The target was an MmcQ/YjbR family DNA-binding protein from Brevibacterium, with this sequence: MDRDAVLAFVADEFSIEPDFSWMHHPDYAVLRHADTGKWFALVMDVPAEKLGLAGDAVHEVMNIKVDPDELDALLDGGGVLPAYHMHKGSWASVLLGDAEDALDAAEVQRLIRASFALTPGW

The site of interest lay mostly in loops and mixed charged side chains with tryptophans. The binder was a 117-residue nanobody, which began as follows: QVQLQESGGGLVQPGGSLRLSCAASGSISSNNFMGWYRQAPGKQREPVAISKSDGTIKYAEPVKGRFTISRDNAQNKVYLQMNSLKPEDTAVYYCWLYFFYSPDDSWGQGTQVTVSS

This is the structural model for those sequences.
């Protein structure tokens, strides 16, 4: 799944539109619960060096909240990195698009649903 | 870094009233959510009342009409007026602050509310 597919999935599944009003990164998409404002995902474009990756590519990346008990397995499996911009014990960065070892669409969707449940609204 | 200080909890008879207060200090962004959560023994923490900085207010269904949230944005305070208290309102009440532009919650240490005859 790429960035646009993630945003479309969230709009279809949760009826939530992305929020681009983060002042330091106006092109980053914040996905938040409408009632509590809690973030359940952040979608961004991140240079490889900021992710600790080789090369000059800019990667599409989604941060999601993770179950701490699942985190080590996710980081070991490929396509998931230690969180960028967020607490690394509670969040992870998922490589999107055509990245090598990118997770399939079903796993990306599972992680989005899990993050939504871990950051509950009402 | 933000610090939250609750006050106003205590023991009260059914039908009684309490007023909870919370003061936030530190670096407070103006675009925020303030409110109250509660946790009864053996239950998960649940939202009670939430006030957005834009004036939007939401209450949990069991407290509608009995509880009133208010805030003082100039002093970074939030209040919960609790009327017609019932034994099922017994819980630790936590002040909560969430900045619109940050993924992290801030929580107070909690104040005990006990409703018992």
């Amino acid at each position: 799944m790429d960035r646009d597919a993630v945003l479309a999935f969230v709009a279809d599944e949760f009826s939530i539109e992305p929020d681009f009003s983060w002042m330091h990164h106006p092109d980053y998409a914040v996905l938040r619960h409408a009632d509590t404002g809690k973030w359940f995902a952040l979608v961004m474009d991140v240079p490889a060096e900021k992710l600790g990756l080789a090369g000059d590519a800019v990667h599409e990346v989604m941060n999601i909240k993770v179950d701490p008990d699942e985190l080590d397995a996710l980081l070991d499996g490929g396509g998931v990195l230690p969180a960028y911009h967020m607490h690394k014990g509670s969040w992870a960065s998922v490589l999107l698009g055509d990245a090598e070892d990118a997770l399939d669409a079903a796993e990306v969707q599972r992680l989005i649903r899990a993050s939504f449940a871990l950051t509950p609204g009402w | 870094q933000v610090q939250l200080q609750e006050s106003g909890g205590g023991l009260v008879q059914p039908g009684g009233s309490l007023r909870l207060s919370c003061a936030a200090s530190g670096s407070i962004s103006s675009n925020n959510f303030m409110g109250w959560y509660r946790q009864a023994p053996g239950k998960q923490r649940e939202p009670v009342a939430i006030s957005k900085s834009d004036g939007t207010i939401k209450y949990a269904e069991p407290v509608k009409g009995r509880f009133t949230i208010s805030r003082d944005n100039a002093q970074n305070k939030v209040y919960l007026q609790m009327n017609s208290l019932k034994p099922e309102d017994t819980a630790v009440y936590y002040c909560w602050l969430y900045f619109f532009y940050s993924p992290d919650d801030s929580w107070g240490q909690g104040t005990q509310v006990t409703v018992s005859s």

All structures and binding effects described here came from prediction, and none was measured. Residues were numbered sequentially along each chain, not by an antibody scheme. Each trial was compared with the baseline, the best design so far. At first that was the starting nanobody, which had no reliable modelled position on the target.

Trial 1 changed the binder's third binding loop, CDR3: Trp96 to Phe, Tyr98 to Arg, Tyr101 to Trp and Asp105 to Tyr. After these substitutions, the binder was predicted to bind more loosely. Neither version docked convincingly, so no contact could explain the difference.

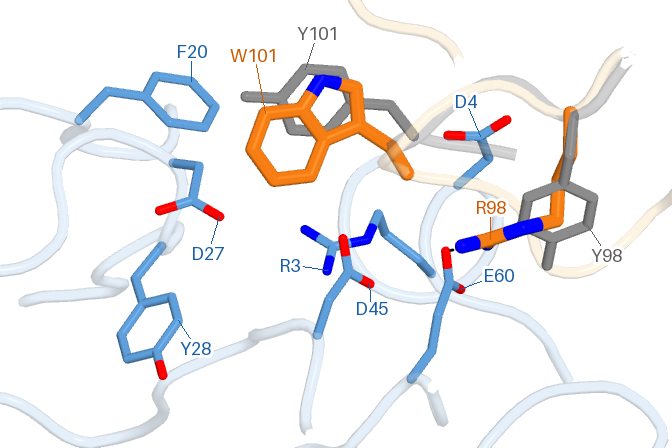
Tyr98 to Arg and Tyr101 to Trp, with the old binder laid onto the new pose, old side chains gray, new ones orange, and target residues including Phe20, Asp27 and Tyr28 blue. Only one of the repeated predictions is pictured each time, with dashes for its possible hydrogen bonds; the discussion ignores those that don't recur across predictions.

Trial 2 took Ser29 to Pro in CDR1, Lys58 to Ile in CDR2, and Tyr98 to Arg and Phe100 to Tyr in CDR3. The computed affinity was lower. The binder's placement remained too uncertain to say why.

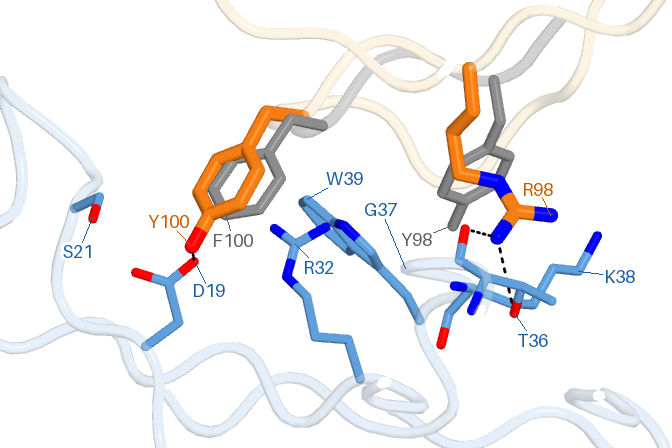
Tyr98 to Arg and Phe100 to Tyr, with target Asp19, Arg32 and Lys38.

Trial 3 combined Tyr59 to Val in CDR2 with Phe100 to Asp and Pro103 to Met in CDR3. This form was predicted to grip the target less tightly. It gave up aromatic surface and a rigid proline, but offered no dependable contacts to interpret.

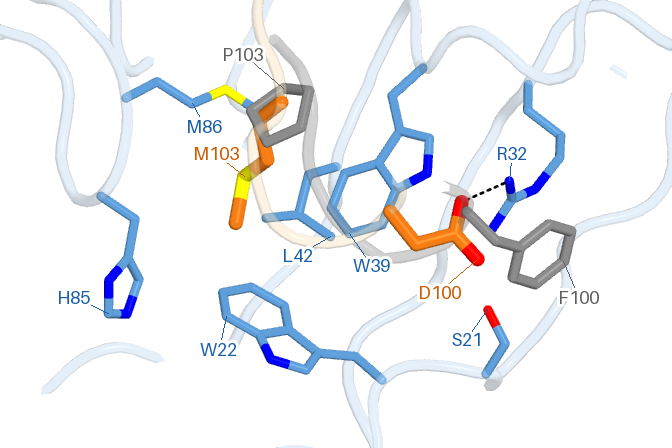
Phe100 to Asp and Pro103 to Met, with target Arg32, Trp39 and Met86.

Trial 4 stayed within CDR3: Tyr98 to His, Tyr101 to His, Ser102 to Leu and Pro103 to Phe. The modelled complex appeared less stable than the baseline. Its geometry was again unresolved, and the starting sequence stood.

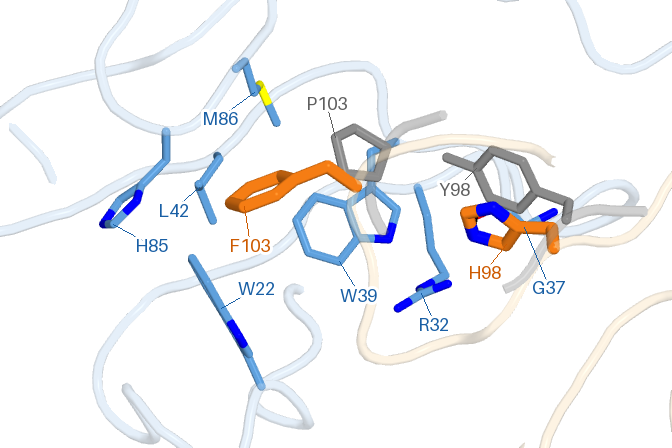
Pro103 to Phe and Tyr98 to His, with target Gly37, Trp39 and Met86.

Trial 5 changed Tyr98 to Gln, Phe100 to Tyr, Tyr101 to Phe and Ser102 to Asp. Together these seemed to enhance predicted affinity, and all were carried forward. A credible interface now emerged along CDR3. Gln98 rested against the target's Gly37 and Lys38. Tyr100 hydrogen-bonded to target Asp19, leaned on Arg32, and used its own backbone to bond with Arg32 and Trp39. Phe101 lay against target Ser21 and Trp22, while Asp102 only grazed Trp39. Tyrosine offers a hydroxyl that phenylalanine lacks, which may have suited the target's aspartate, but no substitution was tested alone.

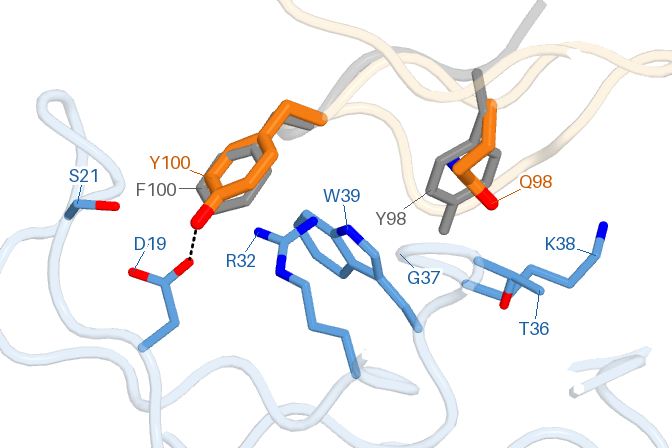
Phe100 to Tyr and Tyr98 to Gln, with target Asp19, Arg32, Gly37 and Lys38.

Trial 6 took Phe33 to Arg in CDR1, along with Tyr100 to Arg and Phe101 to Gln. The variant was expected to fall far short of the baseline in binding. Phe33 had covered the target's Asp35, Thr36 and Gly37, so every replaced ring had been at the interface. Without them, the binder no longer had a trustworthy placement.

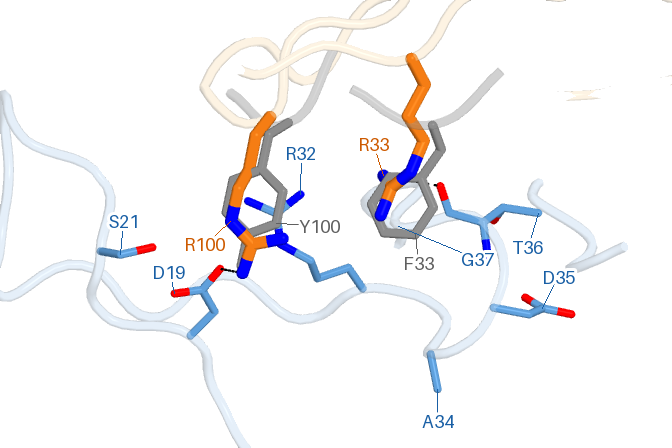
Tyr100 to Arg and Phe33 to Arg, with target Asp19, Arg32 and Asp35.

Trial 7 repeated Phe33 to Arg and Tyr100 to Arg, this time with Gln98 to Ile. The binder was predicted to bind tighter and became the baseline. Arg33 hydrogen-bonded to the backbone of target Ala34 and Asp35 while still lying against Thr36 and Gly37, and Ile98 kept the contact with target Lys38. Arg100 retained the backbone bonds, formed a salt bridge with target Asp19 and hydrogen-bonded to Ser21, despite the nearby positive charge of target Arg32.

Arginine's long reach and hydrogen-bond donors plausibly suited these oxygen-rich loops. Yet the same arginines were present in trial 6, so the difference lay in gaining Ile98, keeping Phe101, or both.

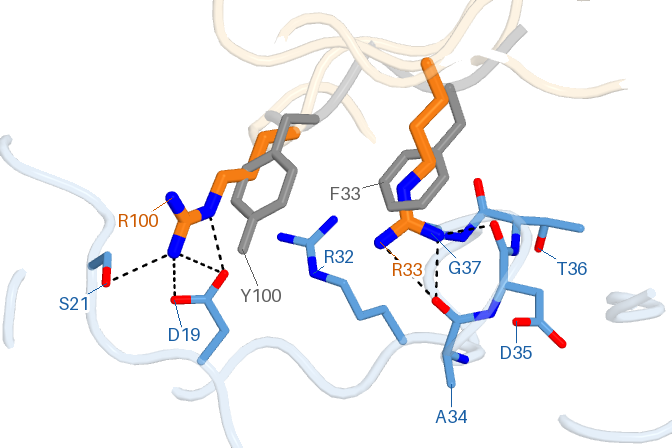
Tyr100 to Arg and Phe33 to Arg, with target Asp19, Ser21, Ala34 and Asp35.

Trial 8 changed Tyr59 to Leu, Ile98 to Leu and Pro103 to Thr. The predicted affinity was lower. Position 59 still only brushed target Trp122, and Leu98 reached target Gly37 as well as Lys38. Pro103 had nestled against the target's Trp39 and Met86, whereas threonine met Trp39 and Trp91. Losing proline's rigidity or its methionine contact may have been the cost.

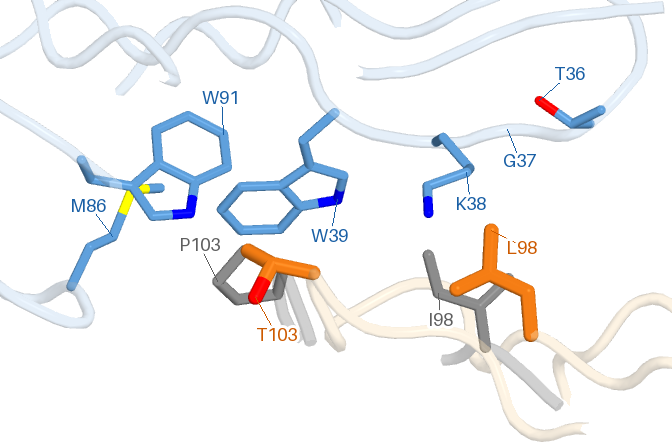
Pro103 to Thr and Ile98 to Leu, with target Lys38, Trp39, Met86 and Trp91.

Trial 9 took Arg33 to Tyr, Ile50 to Ser and Pro103 to Glu. This form was modelled as gripping far less tightly, with no clear docking position. Arg33's bonds to the target backbone were given up, as was the contact of CDR2's Ile50 with target Thr36 and Trp122. A small polar serine and a charged glutamate were probably poor replacements for nonpolar side chains beside tryptophans.

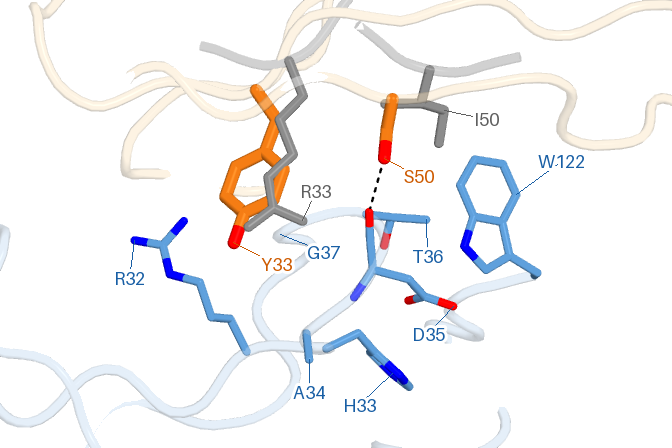
Arg33 to Tyr and Ile50 to Ser, with target Ala34, Asp35, Thr36 and Trp122.

Trial 10 combined Arg33 to His, Ile50 to Ser, Lys58 to His and Arg100 to Asn. The computed complex appeared far less stable than the baseline, and its arrangement became uncertain. Lys58 had formed a salt bridge with target Asp35, as had Arg100 with target Asp19. Shorter, largely neutral replacements presumably served those acids poorly.

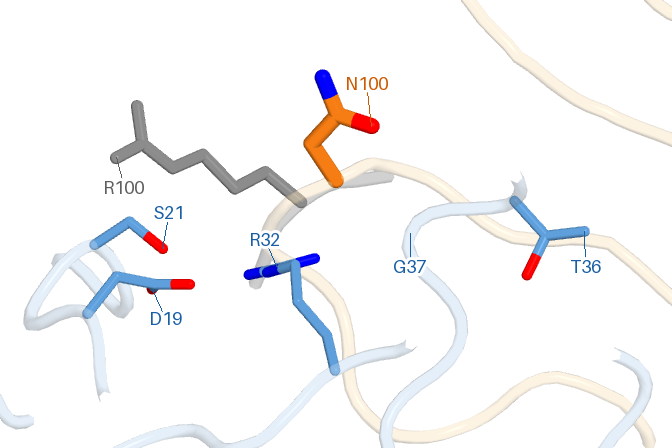
Arg100 to Asn, with target Asp19, Ser21 and Arg32.

Trial 11 paired Lys58 to Leu with Trp96 to Tyr. This seemed to diminish predicted affinity sharply, leaving no reliable interface. Besides its salt bridge, Lys58 had lain along target Trp122, while Trp96 had pressed on target Thr36 and Lys38. Leucine cannot pair with an acid and tyrosine offers a smaller ring system, so either could have contributed.

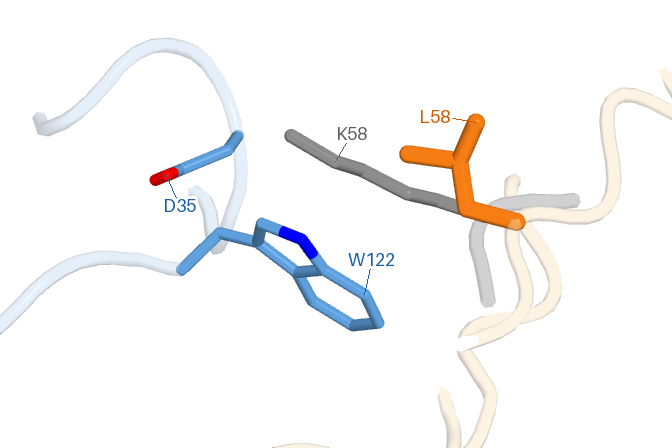
Lys58 to Leu, with target Asp35 and Trp122.

Trial 12 changed Ile57 to Thr and Tyr59 to Phe in CDR2. The variant was expected to surpass the baseline in binding, and both substitutions were kept. Their own contacts did not explain it: position 57 had no lasting contact before or after, and position 59 still skimmed target Trp122. Elsewhere, the binder's Tyr37 gained a hydrogen bond to the backbone of target Gly121, and Ile50 reached target Asp35, suggesting an indirect adjustment.

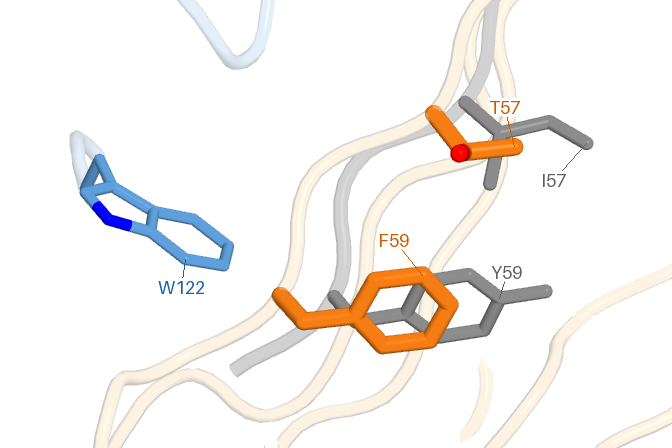
Tyr59 to Phe and Ile57 to Thr, with target Trp122.

Trial 13 took Phe99 to Leu and Phe101 to Gln in CDR3. The binder was predicted to bind much more loosely. Phe101 had rested on target Ser21, Trp22 and Trp39, whereas glutamine scarcely reached the tryptophans. The contacts gained in trial 12 disappeared, along with Lys58's packing against target Asp35. Neither residue at position 99 steadily touched the target, though the phenylalanine might have supported the loop's shape.

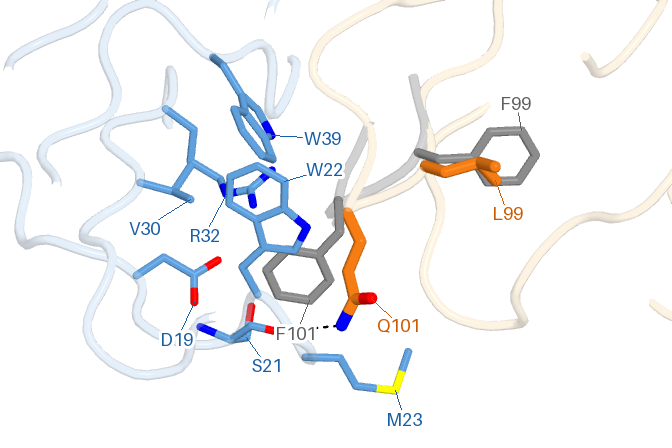
Phe101 to Gln and Phe99 to Leu, with target Ser21, Trp22 and Trp39.

Trial 14 changed Ile50 to Val, Phe59 to Tyr and Phe101 to Ile. The computed affinity was much lower, and the binder could not be placed with confidence. Ile50 had fitted against target Asp35, Thr36 and Trp122, while position 59 had been marginal. Positions 50 and 101 stayed hydrophobic but shrank, suggesting that nonpolar character alone was not enough.

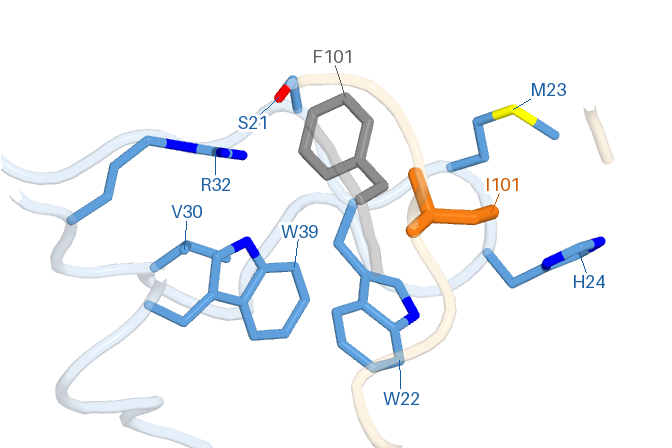
Phe101 to Ile, with target Ser21, Trp22 and Trp39.

Trial 15 combined Asn31 to Ile in CDR1 with Phe59 to Tyr and Phe101 to Gln. This form was predicted to grip more tightly and became the baseline. Position 31 made no persistent contact either way, and position 59 remained at the fringe of target Trp122. Gln101 gave up the ring's packing on target Ser21 and Trp39, but stayed against Trp22 and hydrogen-bonded to the Ser21 backbone.

Other contacts shifted too. The binder's Asn32 now touched and hydrogen-bonded to target Arg32, and Lys52 formed a salt bridge with target Asp35. Arg33 and Ile50 stopped packing against that aspartate, and Tyr37 lost its bond to target Gly121. Gln101 had also appeared in the much poorer variants of trials 6 and 13, so its value probably depended on the surrounding sequence.

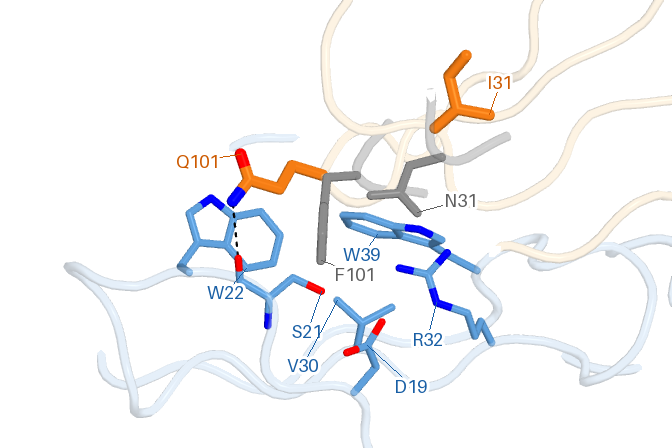
Phe101 to Gln and Asn31 to Ile, with target Ser21, Trp22 and Arg32.

Trial 16 changed Asp102 to Arg and Asp105 to Glu. The modelled complex appeared less stable than the baseline. Local contacts explained little: position 102 still grazed target Trp39, and Glu105 preserved the packing and salt bridge with target Lys38. The binder's Asn32 did lose its packing against target Arg32, so the charge reversal or the longer acid may have acted indirectly.

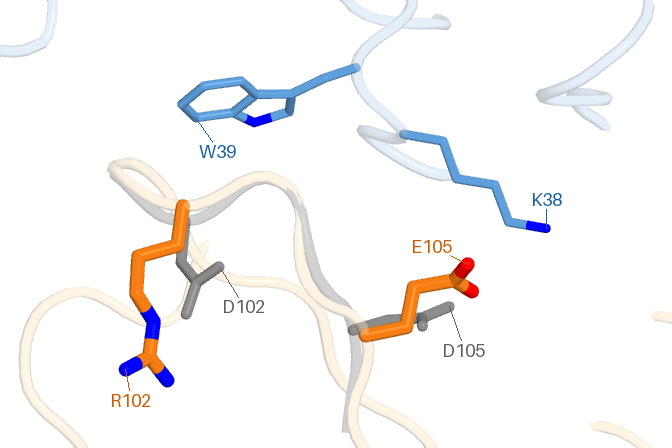
Asp105 to Glu and Asp102 to Arg, with target Lys38 and Trp39.

Trial 17 paired Lys52 to Leu in CDR2 with Pro103 to Asn. These seemed to diminish computed affinity greatly, and no convincing docking remained. Leucine removed the charge that had paired with target Asp35, while asparagine put a more flexible, polar residue where proline had met target Trp39 and Met86. Either loss could have mattered.

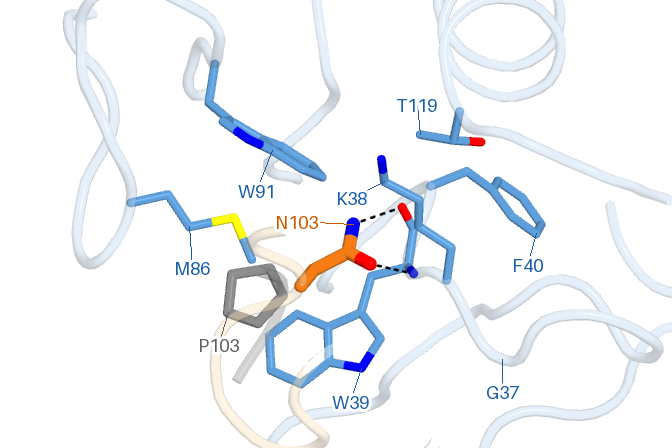
Pro103 to Asn, with target Trp39, Met86 and Trp91.

Trial 18 took Asn32 to Gln, Tyr59 to Trp, Arg100 to Trp and Asp102 to Leu. The variant was expected to fall far below the baseline in binding. Arg100 had bridged to target Asp19 and hydrogen-bonded with Phe20, Ser21 and Arg32, but the bulky, neutral tryptophan made only glancing contacts. Gln32 touched target Arg32 without the hydrogen bond, and positions 59 and 102 stayed peripheral. Target Asp35 also lost its salt bridge with Lys52 and its packing with Lys58. The loss of polar pairings was a likely cause.

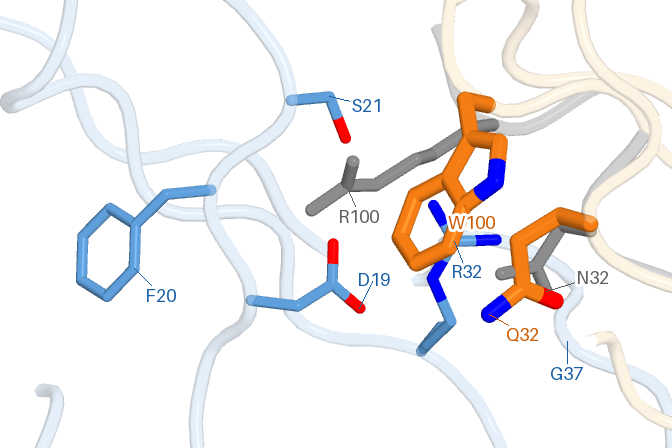
Arg100 to Trp and Asn32 to Gln, with target Asp19, Phe20, Ser21 and Arg32.

The best design overall was therefore that of trial 15: QVQLQESGGGLVQPGGSLRLSCAASGSISSINRMGWYRQAPGKQREPVAISKSDGTTKYAEPVKGRFTISRDNAQNKVYLQMNSLKPEDTAVYYCWLIFRQDPDDSWGQGTQVTVSS

It differed from the start by Asn31 to Ile, Phe33 to Arg, Ile57 to Thr, Tyr98 to Ile, Phe100 to Arg, Tyr101 to Gln and Ser102 to Asp. It was predicted to bind far better, through a confidently modelled interface.

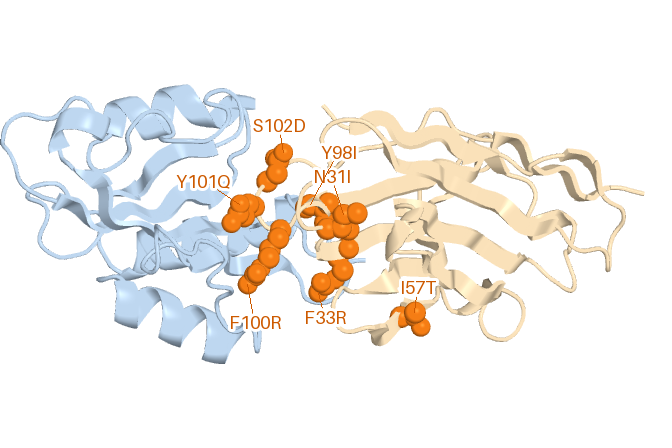
The final complex, with the target pale blue, the binder pale orange, and side chains that differ from the start as orange spheres.

What, then, did this target want? The predictions favored long, positive side chains facing its acidic loops: Arg100 at target Asp19, Lys52 and Lys58 at target Asp35, and Arg33 at the backbone of target Ala34 and Asp35. They paired the target's Lys38 with the acidic Asp105, and its Arg32 with the short amide of Asn32.

They also favored close nonpolar packing, with Ile50 and framework Pro47 on target Trp122, Ile50 and Trp96 on target Thr36, Ile98 on target Lys38, and Pro103 on target Trp39 and Met86. Beside target Trp22, position 101 accepted phenylalanine or, in a suitable background, glutamine.

The predictions disfavored variants that neutralized the salt-bridging side chains, shrank Ile50 or replaced Pro103. Because substitutions always came in groups, these preferences were inferred from combinations, and even residues with no steady target contact could not be assumed harmless to change.